# Mutations at the interface between a nanobody and a STAS domain protein

The target is a STAS domain-containing protein from Candidatus Muproteobacteria, and the sequence shown may be one domain of it. The nanobody's site is a mostly helical surface that mixes hydrophobic, polar and charged side chains.

Target sequence: MDSVRAKRRAGETKLVLDSVLDVSRAQALYRTLDQALGQSAPIVMDGSRVERVDTAAVQMLAAFGRAAHERGLKLKWQAPSAALRQAVDLLGLGAMCGFEA

Starting nanobody: EVQLVESGGGQVETGGSLRLSCQASGSLSSIYLAAWFRQRPGKEREFVATILIKEGIATYGSSVKGRFTISRDNAKSTVYLQMNSLKPEDTAVYYCYAWKVGSHSWGQGTQVTVSS

Folding the sequences together gives this model.
Amino acid sequence: MDSVRAKRRAGETKLVLDSVLDVSRAQALYRTLDQALGQSAPIVMDGSRVERVDTAAVQMLAAFGRAAHERGLKLKWQAPSAALRQAVDLLGLGAMCGFEA
Amino acid sequence: EVQLVESGGGQVETGGSLRLSCQASGSLSSIYLAAWFRQRPGKEREFVATILIKEGIATYGSSVKGRFTISRDNAKSTVYLQMNSLKPEDTAVYYCYAWKVGSHSWGQGTQVTVSS
């Protein structure tokens, strides 16, 4: 049961987040994000489908964003949903997640 | 290749307190996120608490919020879970988890038993 799917295309890794990002799926999310960091390619996060997200999932996304930055990987968000953006803003983790201000 | 060793589990009465420790092999400064998970009898492993190591920001599962506190001590390379107001439903094996770039690790677990 995965909270995210990864696709590898021509020198980038695209991660498509599922509609529900919650703690019940945290282990699969951690594994997928960690594998993407290991690809050493630019990362595109598609957050358009996210309808529900809990605070633990936001923390994992924030840790992922910091990890990508420290590895020098470009991280771009594609269409983060309103629900995702609200949850991230509520916790003040937008910059860490790699959201544009 | 971060090795994690949990300790501090044991048997305690309802309403009691325990502090779990998770000692990491090496500096905590290389770890982005640490967490505690638990597996109750007959249940799947569930999230308890997380902490962003550098920022110190913590979040909790709804069943433990207000009773449990996650923290860390960089000098001792240790992450803690302070568990207060324990209930029989907190009985579980508690697992420490750490994530750093290119590596993620689980401890082997420590048993917590809360008696009536």

All structures and effects on binding are a model's predictions, presumably reasonable but not measured. Numbering is sequential along each chain and follows no antibody scheme. Residues belong to the nanobody unless labelled as the target's.

## CDR1 and CDR2 along the helix bearing target Gln59

Candidate 1 mutates Leu52 to Phe in CDR2, and predicted binding is reduced. The leucine rests against target Gln59, Ala63 and Met96, whereas the mutant cannot be placed reliably. A rigid ring may be too bulky here.

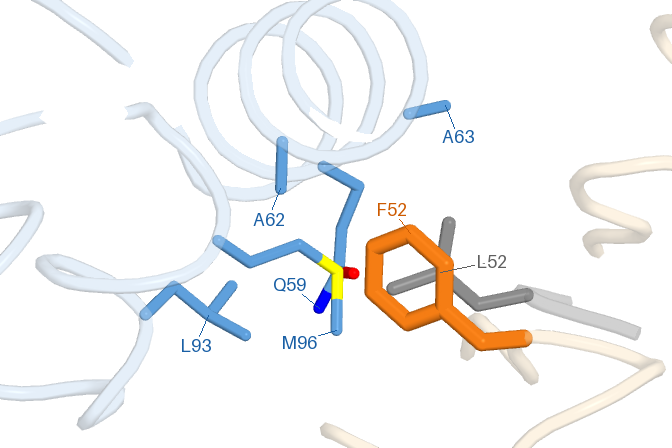
Leu52 to Phe near target Gln59, Ala63 and Met96, with the old side chain gray, the new one orange and target residues blue. Here and below, any dashes link polar atoms that lie close in one sampled model; the text goes by what most predictions agree on, which may be fewer bonds.

Candidate 2, Tyr32 to Leu in CDR1, is a better predicted binder and is carried forward. Leucine gives up tyrosine's hydrogen bond to target Glu70, still touches target Ala67 and makes a backbone hydrogen bond with target Arg66. Lys54 gains a salt bridge to target Glu70, which may compensate for the lost bond.

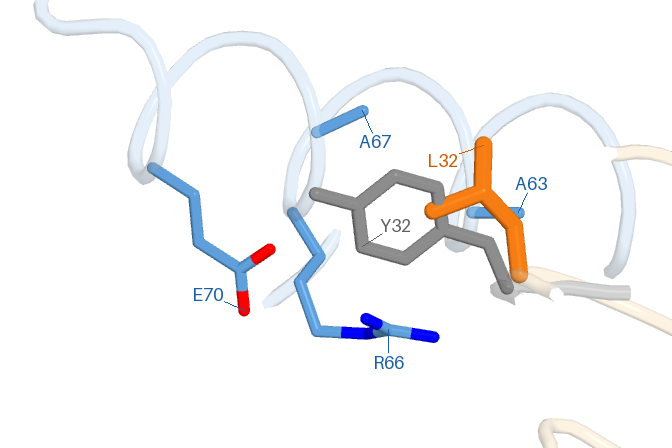
Tyr32 to Leu beside target Arg66, Ala67 and Glu70.

Candidate 3 combines Leu52 to Met, Ile53 to Val and Ser103 to Ala, and is predicted to diminish binding. Methionine keeps leucine's partners and adds target Ala62, while the other two positions make little or no contact. Trp99 shifts from target Ala63 toward target Leu37. These contacts do not clearly explain the loss.

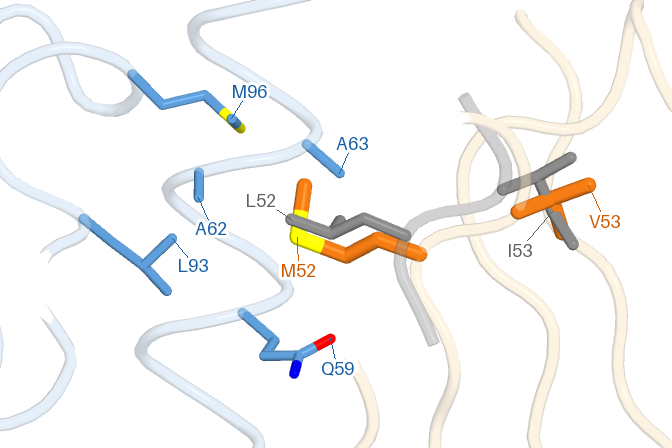
Leu52 to Met and Ile53 to Val, with target Gln59, Ala62 and Met96.

In candidate 4, Leu33 to Phe and Lys100 to Pro greatly reduce predicted binding. The CDR1 phenylalanine keeps target Gln59 and Met60 as partners and adds target Tyr30. Position 100 only grazes target Asp34, but neighbouring Trp99 loses its hydrogen bond to that residue, perhaps because proline constrains the CDR3 backbone.

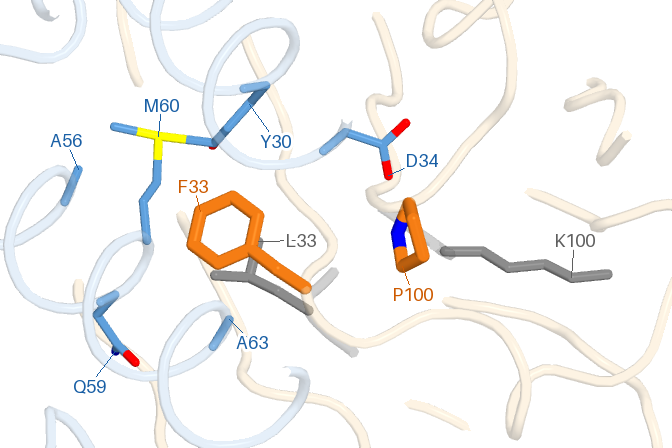
Leu33 to Phe and Lys100 to Pro, with target Tyr30, Asp34 and Met60.

Candidate 5 pairs Leu33 to Phe with Gly56 to Asp. Predicted binding is improved, and both mutations join Leu32 in the best design so far. Phe33 lies against target Gln59 and Met60, as leucine does, and position 56 has no lasting contact in either form. The ring may fill the space better, although neither mutation is tested alone. The result also points to proline as candidate 4's likely liability.

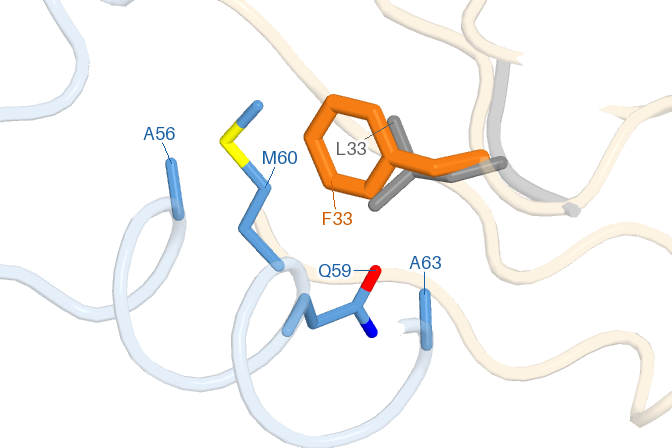
Leu33 to Phe against target Gln59 and Met60.

## Position 32 and the neighbouring loops

With Leu32 to Lys, Gly102 to Asn and Ser103 to Asn, candidate 6 is a much poorer predicted binder. Beforehand, Leu32 touches target Ala67, and Gly102 and Ser103 make backbone hydrogen bonds to target Asp34 and Tyr30, respectively. No dependable complex emerges afterwards. A positive charge near target Arg66 or the loss of glycine's flexibility could be responsible.

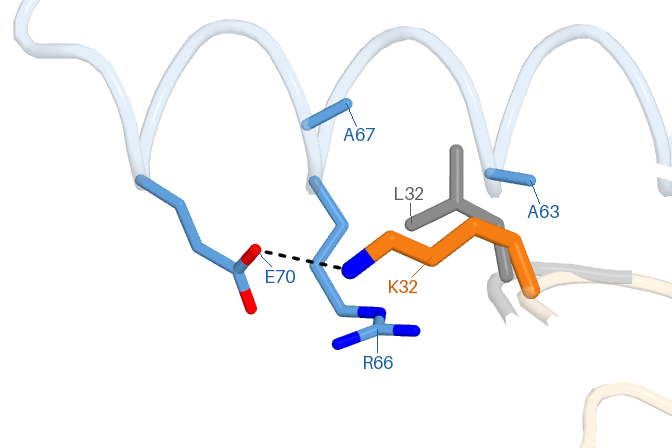
Leu32 to Lys near target Arg66, Ala67 and Glu70.

Candidate 7 reverts Leu32 to Tyr, which is predicted to diminish binding sharply. Tyrosine regains its hydrogen bond to target Glu70, but Trp99 loses its bond and packing with target Asp34, and Val101 leaves target Leu37. The local gain appears to come at the expense of CDR3's fit.

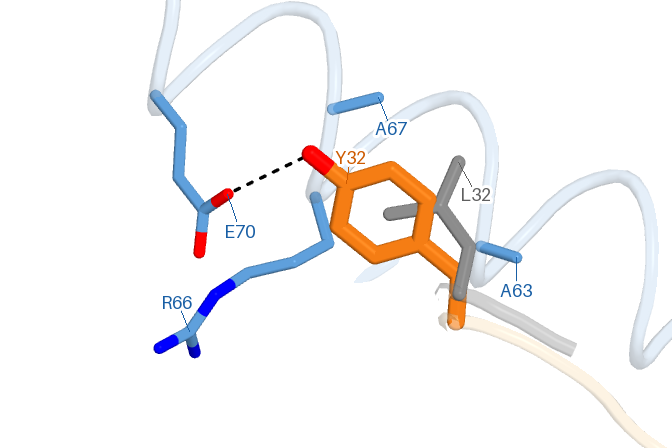
Leu32 to Tyr beside target Arg66, Ala67 and Glu70.

Candidate 8 carries Leu32 to Gly, Leu52 to Ala and Thr59 to Ile, and predicted binding is greatly reduced. Its placement is uncertain, so only the old contacts offer clues. Trimming both leucines probably removes packing on target Ala63, Ala67 and Met96, while isoleucine takes away a hydroxyl beside target Thr55 and Gln59.

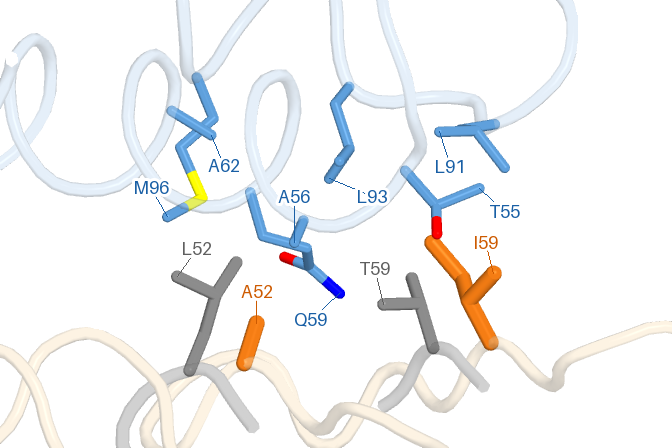
Thr59 to Ile and Leu52 to Ala, with target Thr55, Gln59, Leu91 and Met96.

Gly102 to Tyr alone makes candidate 9 a far poorer predicted binder. The backbone hydrogen bond to target Asp34 disappears, and the tyrosine lies against target Arg71 instead. Accommodating the ring plausibly displaces this part of CDR3.

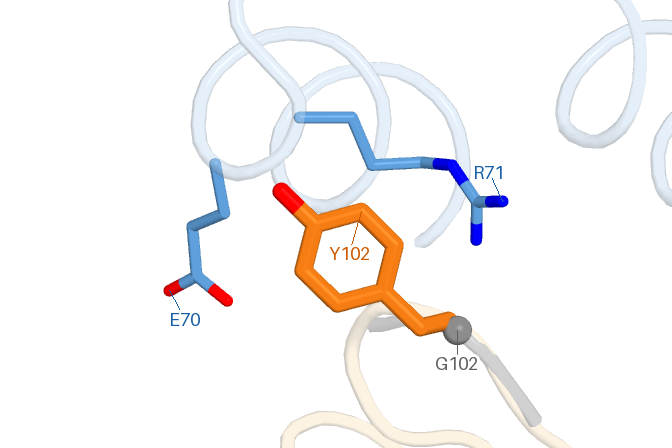
Gly102 to Tyr near target Glu70 and Arg71, with the old binder laid onto the new pose.

Candidate 10 combines Leu32 to Tyr, Val101 to Pro and His104 to Gln. It is predicted to boost binding greatly, and all three are carried forward. Tyr32 again bonds to target Glu70. Pro101 retains valine's contact with target Leu37 and adds target Arg71, while Gln104 stays against target Tyr30 and gains a hydrogen bond to the backbone of target Gln27. Phe33 and Tyr97 also gain packing on target Tyr30, although Lys54 and Glu55 lose their salt bridges. Since Tyr32 alone is unfavourable in candidate 7, the benefit probably depends on one or both CDR3 mutations, which may let the two loops engage together.

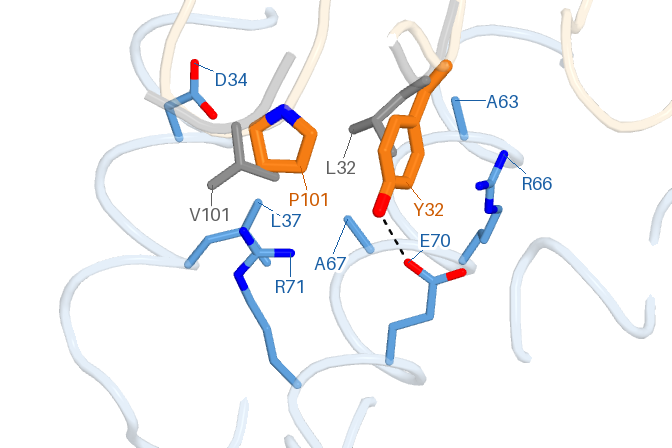
Leu32 to Tyr and Val101 to Pro, with target Leu37, Glu70 and Arg71.

## Packing around target Tyr30 and Gln59

In candidate 11, Tyr32 to Ile, Thr59 to Leu and Lys100 to Tyr strongly reduce predicted binding. The mutant has no trustworthy bound arrangement. Isoleucine cannot reproduce tyrosine's bond to target Glu70, and leucine puts a larger, nonpolar group beside target Thr55 and Gln59, but the individual effects cannot be separated.

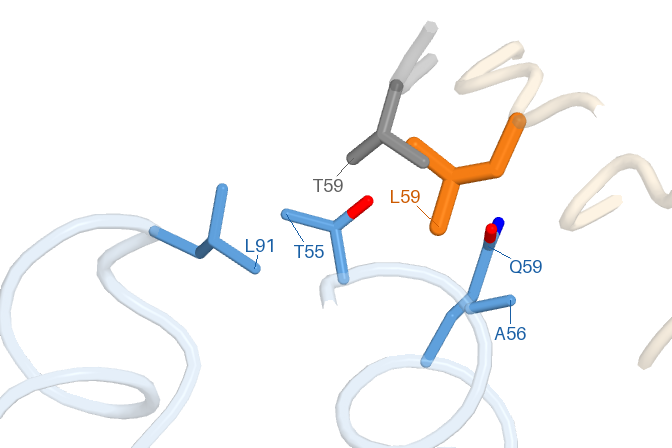
Thr59 to Leu near target Thr55, Gln59 and Leu91.

Candidate 12, with Phe33 to Trp, Leu52 to Pro and Ile57 to Thr, is a much poorer predicted binder. All three original residues contact target Gln59, Ile57 through a backbone hydrogen bond, and the new contacts cannot be assigned with confidence. Tryptophan may crowd the interface, and proline may distort CDR2 while giving up packing on target Leu93 and Met96.

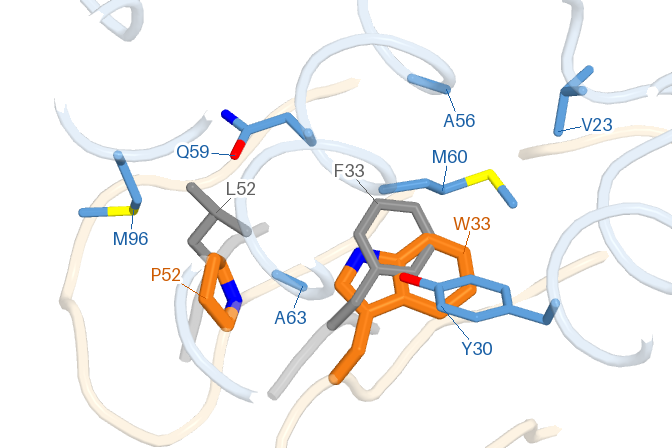
Phe33 to Trp and Leu52 to Pro, with target Tyr30, Gln59, Met60 and Met96.

Candidate 13 mutates Tyr97 to Val in CDR3, and predicted binding is sharply reduced. Tyrosine covers target Ala26 and Tyr30, whereas valine hardly reaches the latter. Trp99 and Gln104 also lose their hydrogen bonds to target Asp34 and Gln27, suggesting that the ring supports the wider loop.

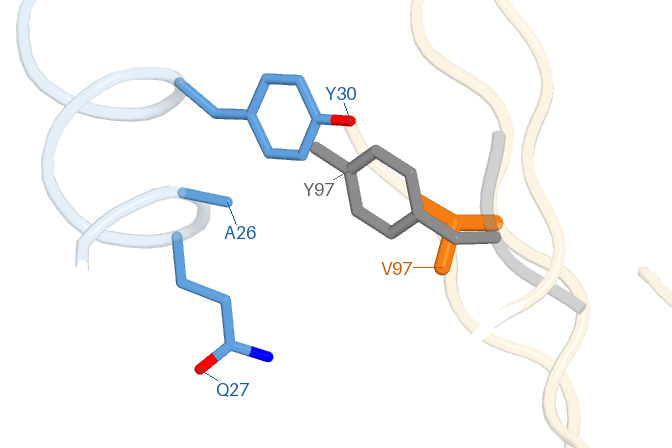
Tyr97 to Val beside target Ala26, Gln27 and Tyr30.

Phe33 to Leu and Lys100 to Gln, in candidate 14, are predicted to diminish binding. Leucine keeps contact with target Gln59 and Met60 but misses target Tyr30, and Tyr97 loses target Ala26. Position 100 stays marginal to the interface, so the smaller residue at 33 is the likelier cause, though it is not isolated.

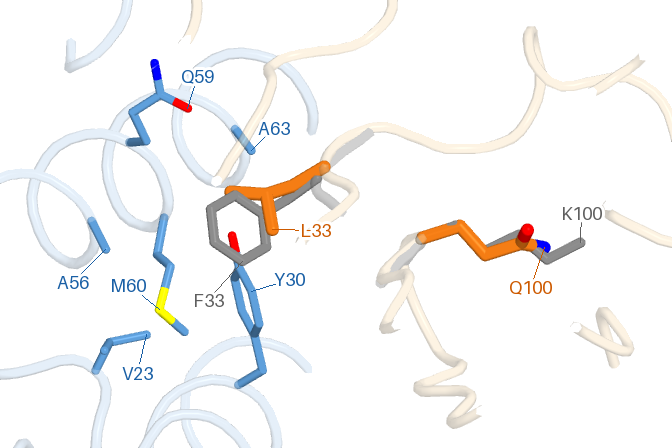
Phe33 to Leu and Lys100 to Gln, with target Tyr30, Gln59 and Met60.

## Polar contacts of CDR2 and CDR3

Candidate 15, Thr50 to His, is a far poorer predicted binder. This CDR2 threonine sits against target Ala56 and hydrogen-bonds to target Gln59. Histidine yields no convincing complex, possibly because its ring needs more room than the position allows.

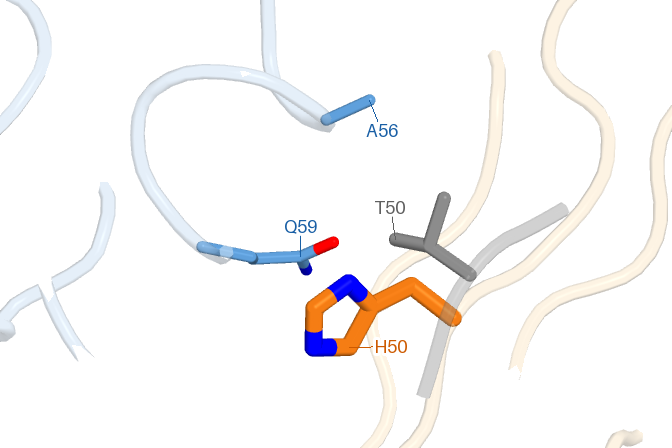
Thr50 to His beside target Ala56 and Gln59.

Candidate 16 introduces Gly102 to Arg and Gln104 to Leu, and predicted binding is greatly reduced. Arg102 preserves the backbone bond to target Asp34 but brings a positive charge close to target Arg71. Leu104 still touches target Gln27 and Tyr30 but lacks the amide that bonds to the target backbone. Both repulsion and the missing bond may contribute.

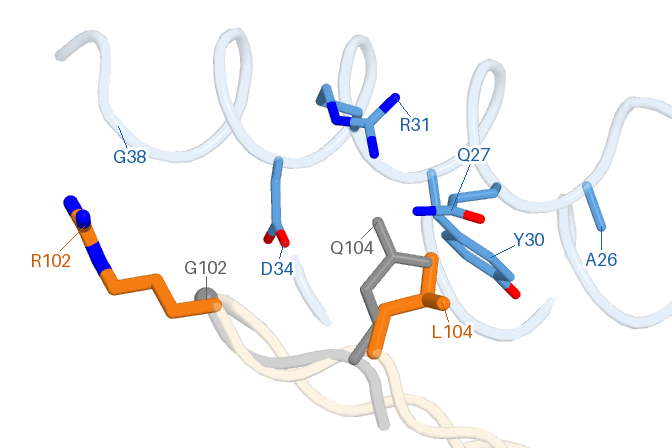
Gln104 to Leu and Gly102 to Arg, with target Gln27, Tyr30 and Asp34.

In candidate 17, Thr50 to Gln and Lys54 to His are predicted to diminish binding substantially. Gln50 keeps the bond to target Gln59 and adds one to the backbone of target Ala56, and His54 replaces a like-charge approach to target Arg66 with a hydrogen bond. However, Phe33 loses target Gln59, Tyr97 loses target Ala26, and Trp99 loses its bond to target Asp34. The longer residue at 50 may shift the nanobody enough to outweigh the new bonds.

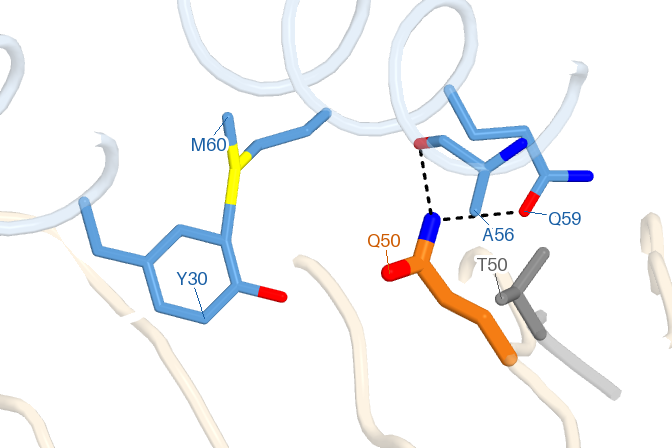
Thr50 to Gln among target Tyr30, Ala56, Gln59 and Met60.

## The whole interface

Candidate 10 is the best design overall, a far better predicted binder than the start, with a confidently modelled interface. It carries Leu33 to Phe, Gly56 to Asp, Val101 to Pro and His104 to Gln, with position 32 back at its original tyrosine.

Final sequence: EVQLVESGGGQVETGGSLRLSCQASGSLSSIYFAAWFRQRPGKEREFVATILIKEDIATYGSSVKGRFTISRDNAKSTVYLQMNSLKPEDTAVYYCYAWKPGSQSWGQGTQVTVSS

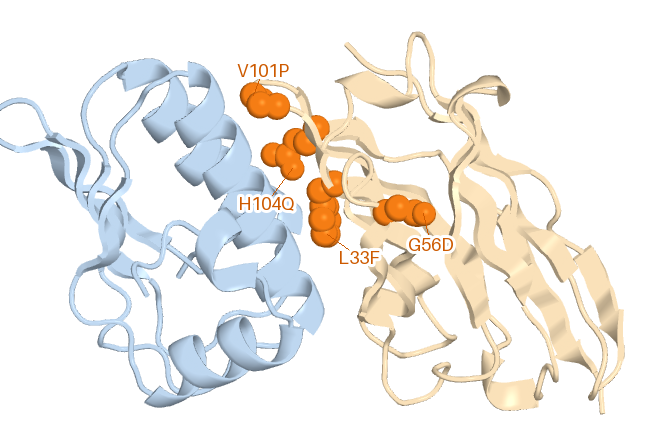
The final complex, with the target pale blue, the nanobody pale orange and side chains that differ from the start as orange spheres.

The predictions favour aromatic residues at 33, 97 and 99 around target Tyr30, with Trp99 and the Gly102 backbone bonding to target Asp34. Near target Gln59, they favour leucine at 52 and small, polar threonines at 50 and, less certainly, 59. Tyr32, which bonds to target Glu70, is favoured alongside Pro101 against target Leu37 and Gln104 at target Gln27. Without that pair, leucine is preferred at 32.

They argue against larger residues at 50 or 102, an aromatic ring at 52, a short side chain at 97 and probably proline at 100. They also discourage gaining a local contact at the cost of CDR3's fit: every candidate that loses the hydrogen bond between Trp99 and target Asp34 is a much poorer predicted binder.